# Side-chain changes in a nanobody against an archaeal MoaD family protein

The target is a MoaD family protein from a Candidatus Bathyarchaeota archaeon.

Target sequence: MSVRVRVLLHANFRETVGKREIIEEINSNSTLRDILDKLAQKYGRDFKQIVDPGTGAISLEFLVSINGRIMRDANVKLNNDDVLILSIPVGGG

Starting nanobody, numbered sequentially rather than by an antibody scheme: QVQLQESGGGLVQPGGSLRLSCAASGSFVSYYLMGWYRQPPGKQREWVATILTDGPTYYADSVKGRFAISRDNAKNTVYLQMNDLKPEDTAVYYCNAQDVYSSSWGQGTQVTVSS

All structures and effects on binding described here are computed predictions, not measurements.

## Y31N/Y58V/Q98L

With Y31N/Y58V/Q98L, the modelled interaction gets stronger. In CDR3, Gln98 hydrogen-bonds to the backbone of target Gly68 and Ile70 and lies against Arg69 and Ile70. Leucine gives up those bonds and rests on target Ser65, Gly68 and Ile70. In CDR2, Val58 keeps the tyrosine's contact with target Leu8 but not with Ile85, while position 31 in CDR1 has no lasting contact as either residue.

The pose also shifts, moving framework Trp47 from target Asn67 and Gly68 to Arg6 and Leu8. Better nonpolar packing may explain the gain, but no single change can be credited. This variant becomes the parent sequence.

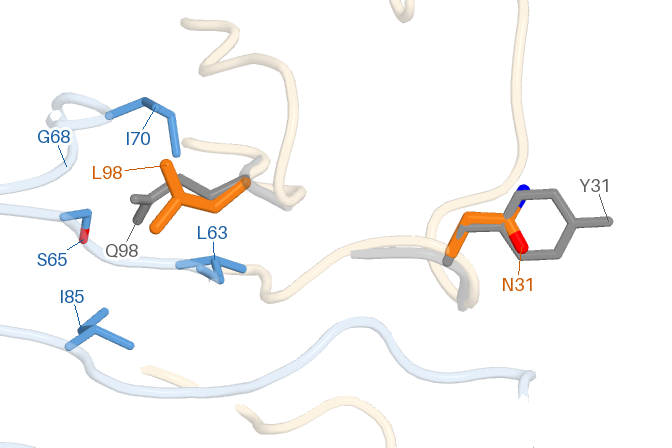
Q98L and Y31N near target Leu63, Ser65, Gly68, Ile70 and Ile85, with the old binder laid onto the new pose, old side chains in gray, new ones in orange and target residues in blue. Throughout, dashed lines are the polar contacts of just the one model drawn; the text goes by what most predictions agree on, which may be fewer bonds.

## L98Y

L98Y is a far poorer predicted binder. Where the binder's Leu98 fits against target Ser65, Gly68 and Ile70, tyrosine leaves the complex without a reliable pose. A large, rigid ring may be too much for a spot so close to the target's backbone. Leucine stays.

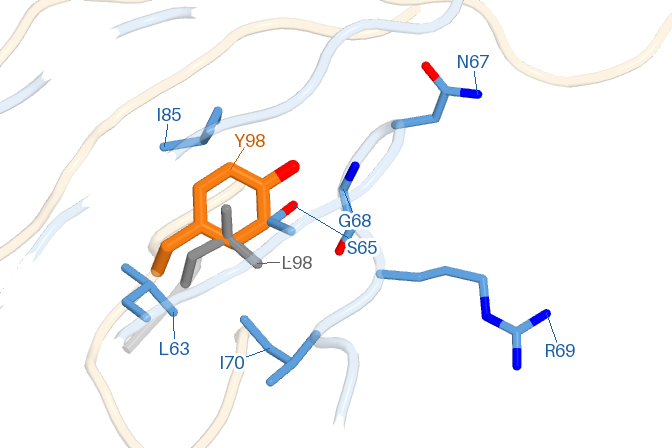
L98Y with target Leu63, Ser65, Gly68, Ile70 and their neighbours.

## V58N/L98M/V100T

Combining V58N/L98M/V100T leaves the modelled interaction about as strong as before. Binder Asn58 still meets target Leu8, and Met98 covers the same target residues as leucine, suggesting that a flexible nonpolar chain also fits there. In CDR3, the more polar Thr100 keeps valine's contact with target Pro89 but loses Leu60 and Phe62, while binder Leu33 picks up target Ile85. Small gains and losses could be cancelling, and the parent sequence is unchanged.

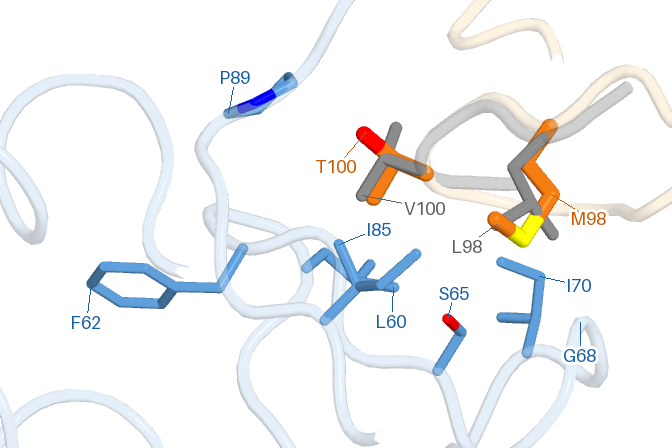
V100T and L98M among target Leu60, Phe62, Ser65, Gly68, Ile70 and Pro89.

## Y59H

Y59H is neither a better nor a poorer predicted binder to any clear degree. Tyr59 in CDR2 only grazes target Glu21, and histidine makes no persistent contact. Binder Val100 also loses target Phe62, with little apparent cost. Position 59 seems peripheral, and the change is not kept.

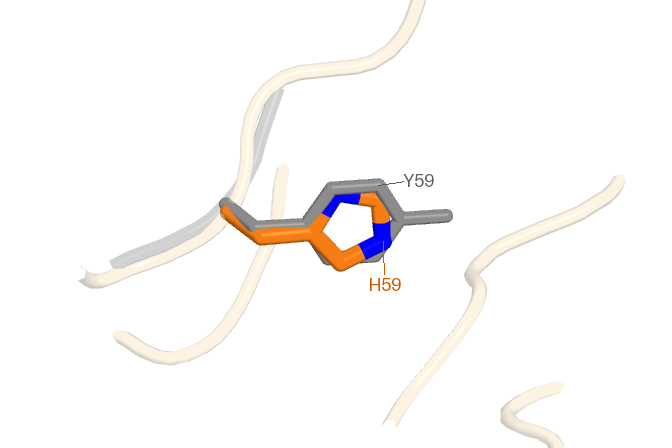
Y59H, with no target residue near enough to be drawn.

## L52R

The modelled interaction gets much weaker with L52R. Leu52 in CDR2 lies against target His10, whereas the arginine variant cannot be placed with confidence. The target's Arg14 and Arg20 are nearby, so a likely cause is that the change replaces nonpolar packing with a positive charge in an already positive area. It is dropped.

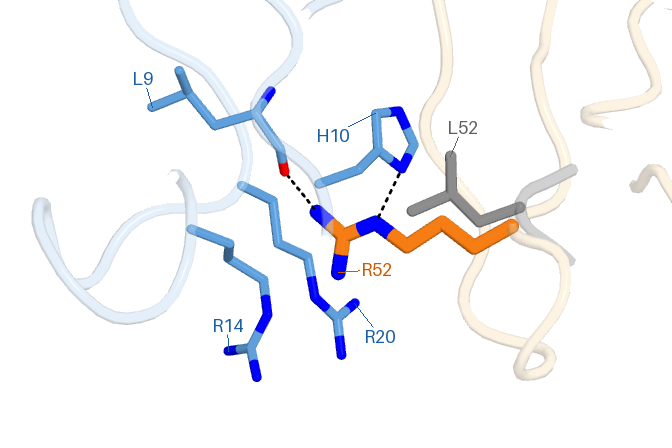
L52R beside target Leu9, His10, Arg14 and Arg20.

## L98H

L98H makes the nanobody a much poorer predicted binder. Like leucine, binder His98 touches target Ser65 and Ile70. It trades Gly68 for Leu63 and adds a hydrogen bond to Ser65. Elsewhere, binder Asp61 comes near the like-charged target Glu21, and Val100 loses target Phe62.

The new hydrogen bond evidently does not compensate. Taken with tyrosine, this suggests that the site suits aliphatic chains better than polar rings, so Leu98 remains.

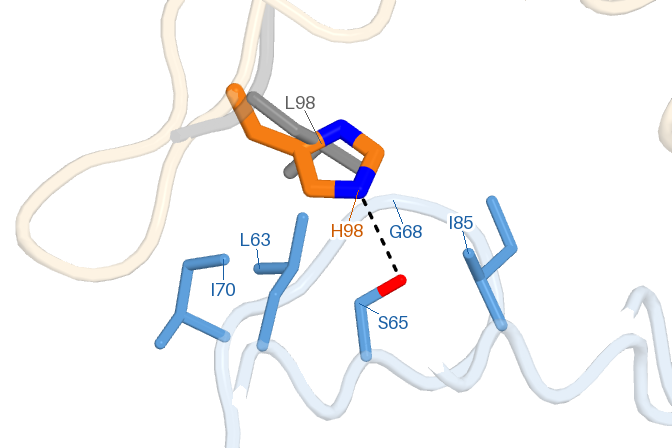
L98H with target Leu63, Ser65, Gly68, Ile70 and Ile85.

## N96Y

N96Y greatly weakens the modelled interaction. Asn96, at the base of CDR3, only brushes target Gly68, yet tyrosine in its place yields no dependable pose. A residue with little contact can still have little room, and the ring may crowd this target loop. The parent sequence keeps asparagine.

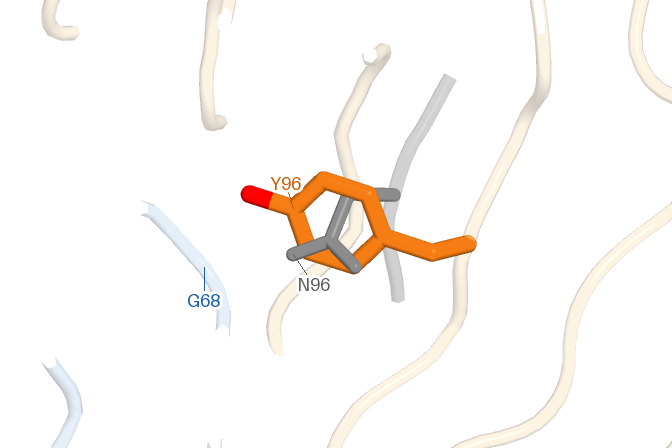
N96Y next to target Gly68.

## L33R/Y59R/Y101F

The variant L33R/Y59R/Y101F is a far poorer predicted binder, and its pose is uncertain. In the parent sequence, Leu33 of CDR1 rests on target Leu63, Tyr59 scarcely reaches target Glu21, and the backbone of Tyr101 in CDR3 hydrogen-bonds to target Arg72. Arginine at 33 is a plausible cause because it puts a charge against a nonpolar strand, but it is not tested alone. None of these changes is adopted.

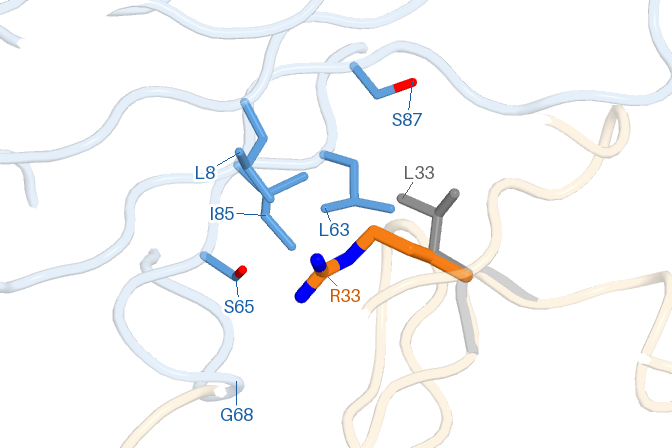
L33R near target Leu8, Leu63, Ser65, Ile85 and Ser87, with the variant laid onto the earlier design's pose.

## L52F

With L52F, the modelled interaction gets much stronger. Binder Phe52 lies on target His10 just as leucine does, so the identity of the partner does not explain the gain. A broad aromatic face probably covers the histidine ring more fully, without the charge that arginine brings. Phe52 joins the parent sequence.

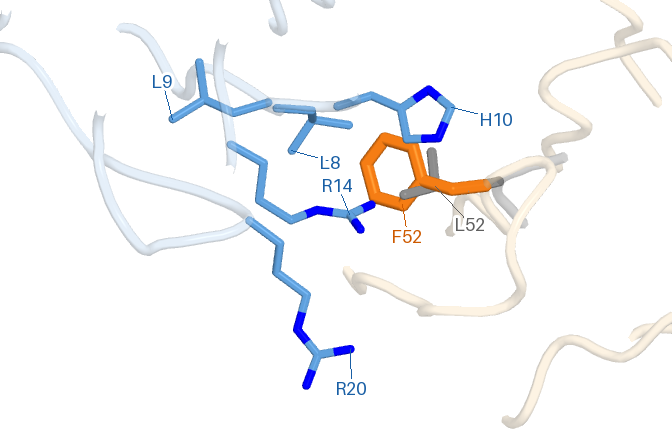
L52F with target Leu8, Leu9, His10, Arg14 and Arg20.

## D54K/V100I/S102L

D54K/V100I/S102L gives a poorer predicted binder. Asp54 in CDR2 lies against target His10, hydrogen-bonds to it and forms a salt bridge with Arg14, and lysine keeps none of this. Binder Ile100 retains target Pro89 and the backbone bond to Arg72, while exchanging Leu60 for Glu61 and Phe62. Position 102 in CDR3 hardly reaches target Ile70 as either serine or leucine.

Elsewhere, binder Ser103 gains target Ile70 and Leu98 loses target Gly68. Reversing the charge beside Arg14 is the likeliest cause of the decline, though the other changes may contribute. The variant is set aside.

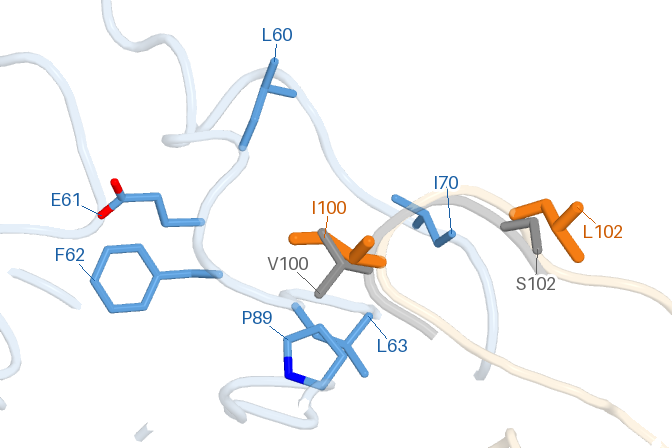
V100I and S102L near target Leu60, Glu61, Phe62, Ile70 and Pro89.

## P56E

P56E is a better predicted binder. Pro56 in CDR2 simply rests against target Arg20. Glutamate keeps that contact and forms salt bridges with both Arg14 and Arg20, so charge complementarity is the natural explanation.

The rest of the interface adjusts too. Binder Phe52 gains target Ile85, and Asn96 now hydrogen-bonds to the backbone of target Gly68. Against that, binder Leu98 loses target Ser65 and Ile70, Val100 loses its backbone bond to target Arg72, and Asp61 approaches target Glu21. Glu56 is carried forward.

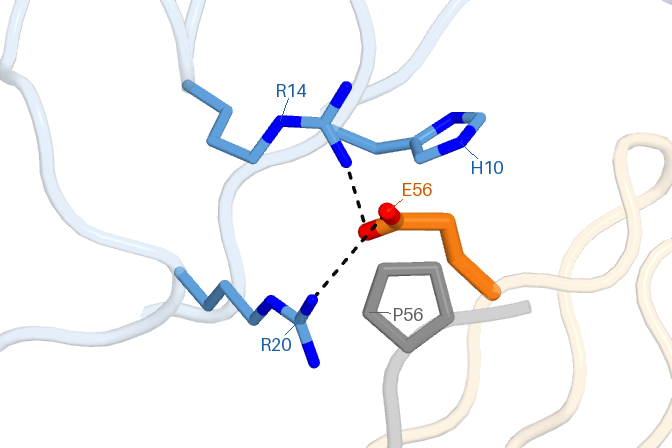
P56E with target His10, Arg14 and Arg20.

## S102T

The modelled interaction is essentially unchanged by S102T. Binder Ser102 has only a glancing contact with target Ile70, and threonine merely skims Ile70 and Arg72. The extra methyl group seems to find little to cover at this edge, so serine stays.

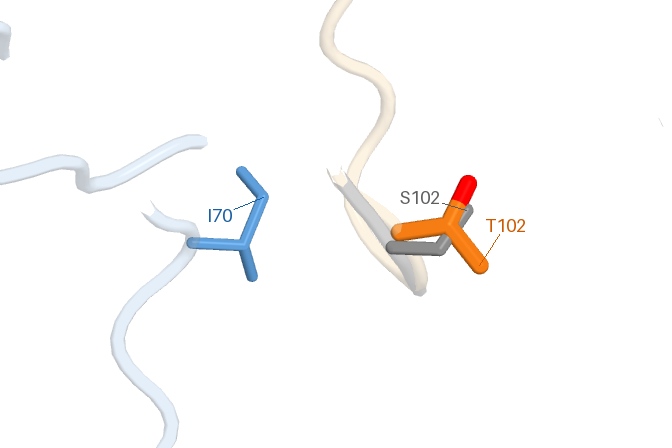
S102T beside target Ile70.

## N96H

With N96H, the modelled interaction gets weaker. Histidine preserves both the packing and the backbone hydrogen bond that binder Asn96 makes with target Gly68, but its surroundings move. Binder Leu98 shifts from target Gly68 to Leu63, Ser65 and Ile70, Leu33 loses target Leu63, and Phe52 loses target Ile85. As with tyrosine, though less severely, a ring may be too bulky here. Asn96 is retained.

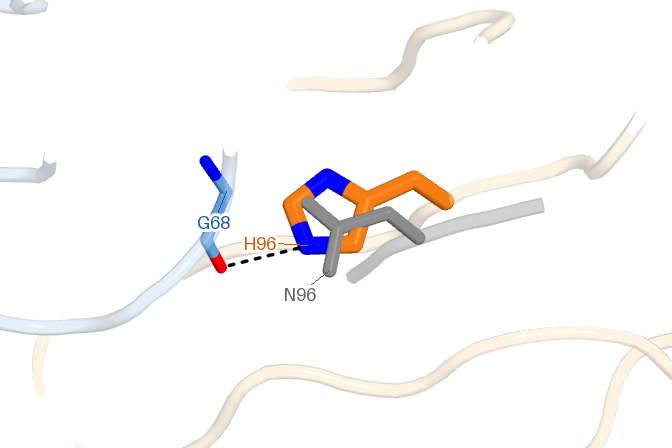
N96H next to target Gly68.

## N96D/D99Y/V100A

Together, N96D/D99Y/V100A make a much poorer predicted binder. Binder Asp96 loses hold of target Gly68, as expected if the bond needs asparagine's amide as a donor. Ala100 gives up valine's packing on target Leu60, Leu63 and Pro89, and only brushes Leu63 and Ile70. Position 99 in CDR3 stays marginal, grazing target Leu63 and Val90 instead of Leu63 and Ile70.

Binder Leu33 also leaves target Leu63 and Ile85 for His10, and framework Tyr37 loses its bond to target Gly68. New contacts from binder Tyr32 to target Val90 and from Thr50 to target Leu8 do not offset this. The blame cannot be divided among the changes, and all are discarded.

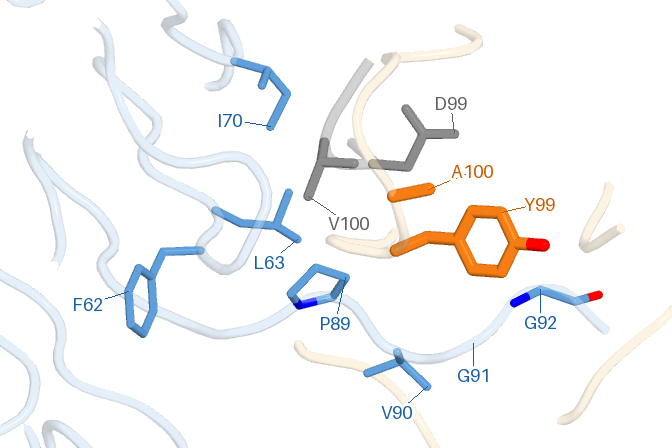
V100A and D99Y among target Phe62, Leu63, Ile70, Pro89 and Val90.

## S103P

S103P weakens the modelled interaction. Ser103 in CDR3 hydrogen-bonds to the backbone of target Gly68 and Ile70, whereas proline only rests on Ile70. Binder Leu98 regains target Ile70, but Asn96 no longer packs against target Gly68. Proline has neither a hydroxyl nor a backbone NH to donate, which probably makes it a poor partner for this loop. The parent sequence keeps serine.

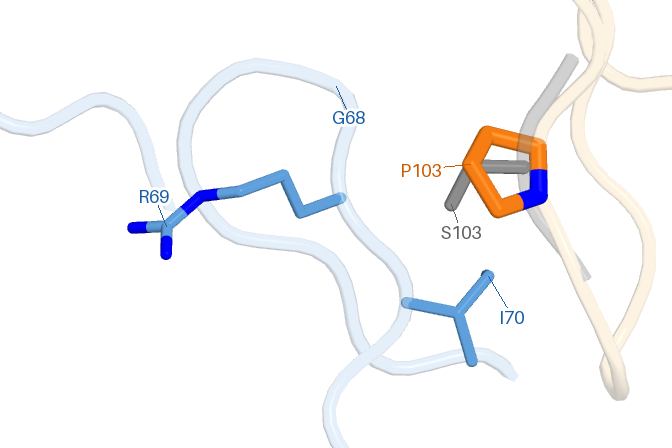
S103P with target Gly68, Arg69 and Ile70.

## Y101F

Y101F is about as good a predicted binder as the parent sequence. Binder Tyr101 lies against target Leu60, while phenylalanine instead makes a backbone hydrogen bond to target Arg72. The hydroxyl appears dispensable, which also makes this change an unlikely culprit in L33R/Y59R/Y101F. With no gain, it is not taken up.

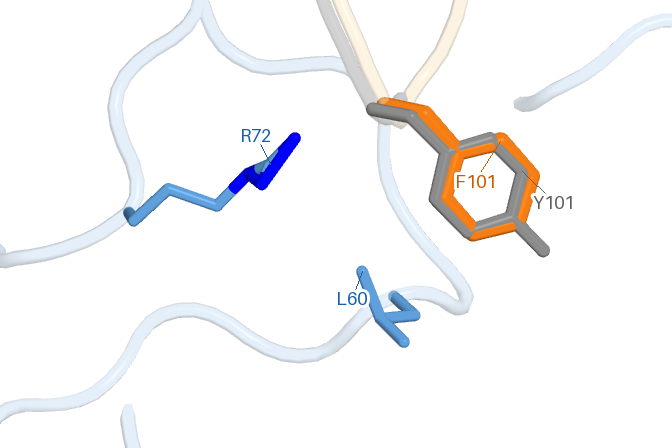
Y101F near target Leu60 and Arg72.

## V58F

V58F makes little difference to the modelled interaction. Valine and phenylalanine at binder position 58 both touch target Leu8 and Arg20, and binder Asp54 loses its packing against target His10. The ring reaches no new partner, and the position seems tolerant of size. Val58 stays.

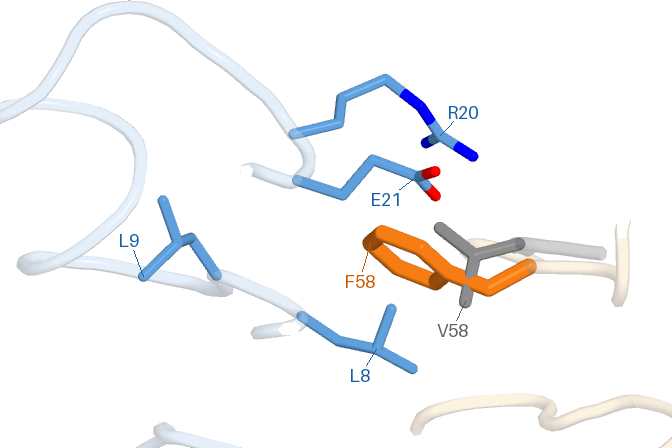
V58F with target Leu8, Leu9, Arg20 and Glu21.

## L33I/D99I/S103P

The modelled interaction gets far weaker with L33I/D99I/S103P. Binder Ile33 keeps target Ile85 but loses Leu63, Ile99 remains only just in reach of target Ile70, and Pro103 gives up serine's hydrogen bonds without settling on a new contact. Binder Phe52 loses target Ile85, Thr53 replaces Asp54 as the hydrogen-bond partner of target His10, and Leu98 gains target Leu63 and Ser65.

S103P alone costs less, so the other changes probably add to the damage, perhaps through isoleucine's different branching at 33. The variant is not kept.

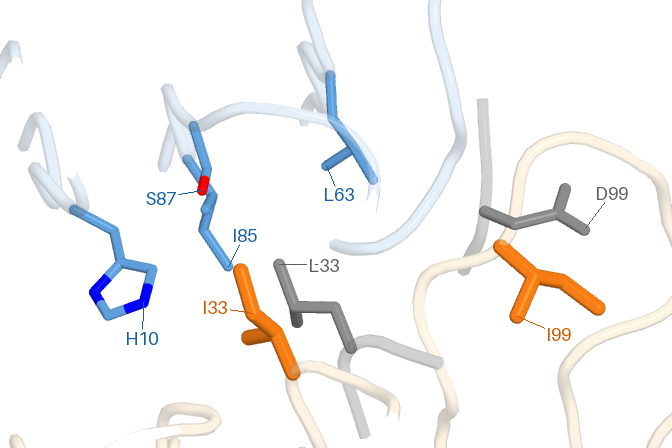
L33I and D99I near target His10, Leu63, Ile85 and Ser87.

## The resulting design and what the target favors

The best design carries Y31N/L52F/P56E/Y58V/Q98L. It is a far better predicted binder than the starting nanobody, and its interface is modelled with confidence.

Final sequence: QVQLQESGGGLVQPGGSLRLSCAASGSFVSNYLMGWYRQPPGKQREWVATIFTDGETVYADSVKGRFAISRDNAKNTVYLQMNDLKPEDTAVYYCNALDVYSSSWGQGTQVTVSS

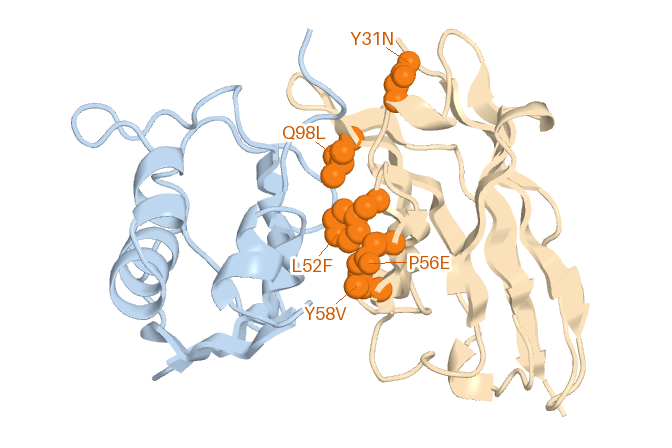
The whole final complex, with the target in pale blue, the binder in pale orange and side chains that differ from the start as orange spheres.

Around target His10, Arg14 and Arg20, the predictions favor an aromatic and acidic CDR2. Phe52 and Glu56 are the gains shown by single changes, and Asp54 supplies a hydrogen bond to His10. Positive charge is best avoided here, clearly at 52 and probably at 54.

Along the target's Gly68 to Ile70 loop, they favor small hydrogen-bond donors, Asn96 and Ser103, beside an aliphatic residue at 98, either leucine or possibly methionine. Tyrosine or histidine at 96 or 98, and proline at 103, all weaken predicted binding.

On the target's nonpolar surface, the favored design places Leu33 on Leu63 and Ile85, and Val100 on Leu60, Leu63 and Pro89, although both positions are changed only in combinations. The framework contributes as well, with Tyr37 at target Asn67 and Gly68, Trp47 on target Arg6, Leu8 and Val83, and salt bridges from Asp61 to target Arg6 and from Lys64 to target Glu21. Those framework residues are never varied, so their importance is inferred from contacts alone. Binder positions 58, 59, 101 and 102 accept the single changes tried with little predicted effect.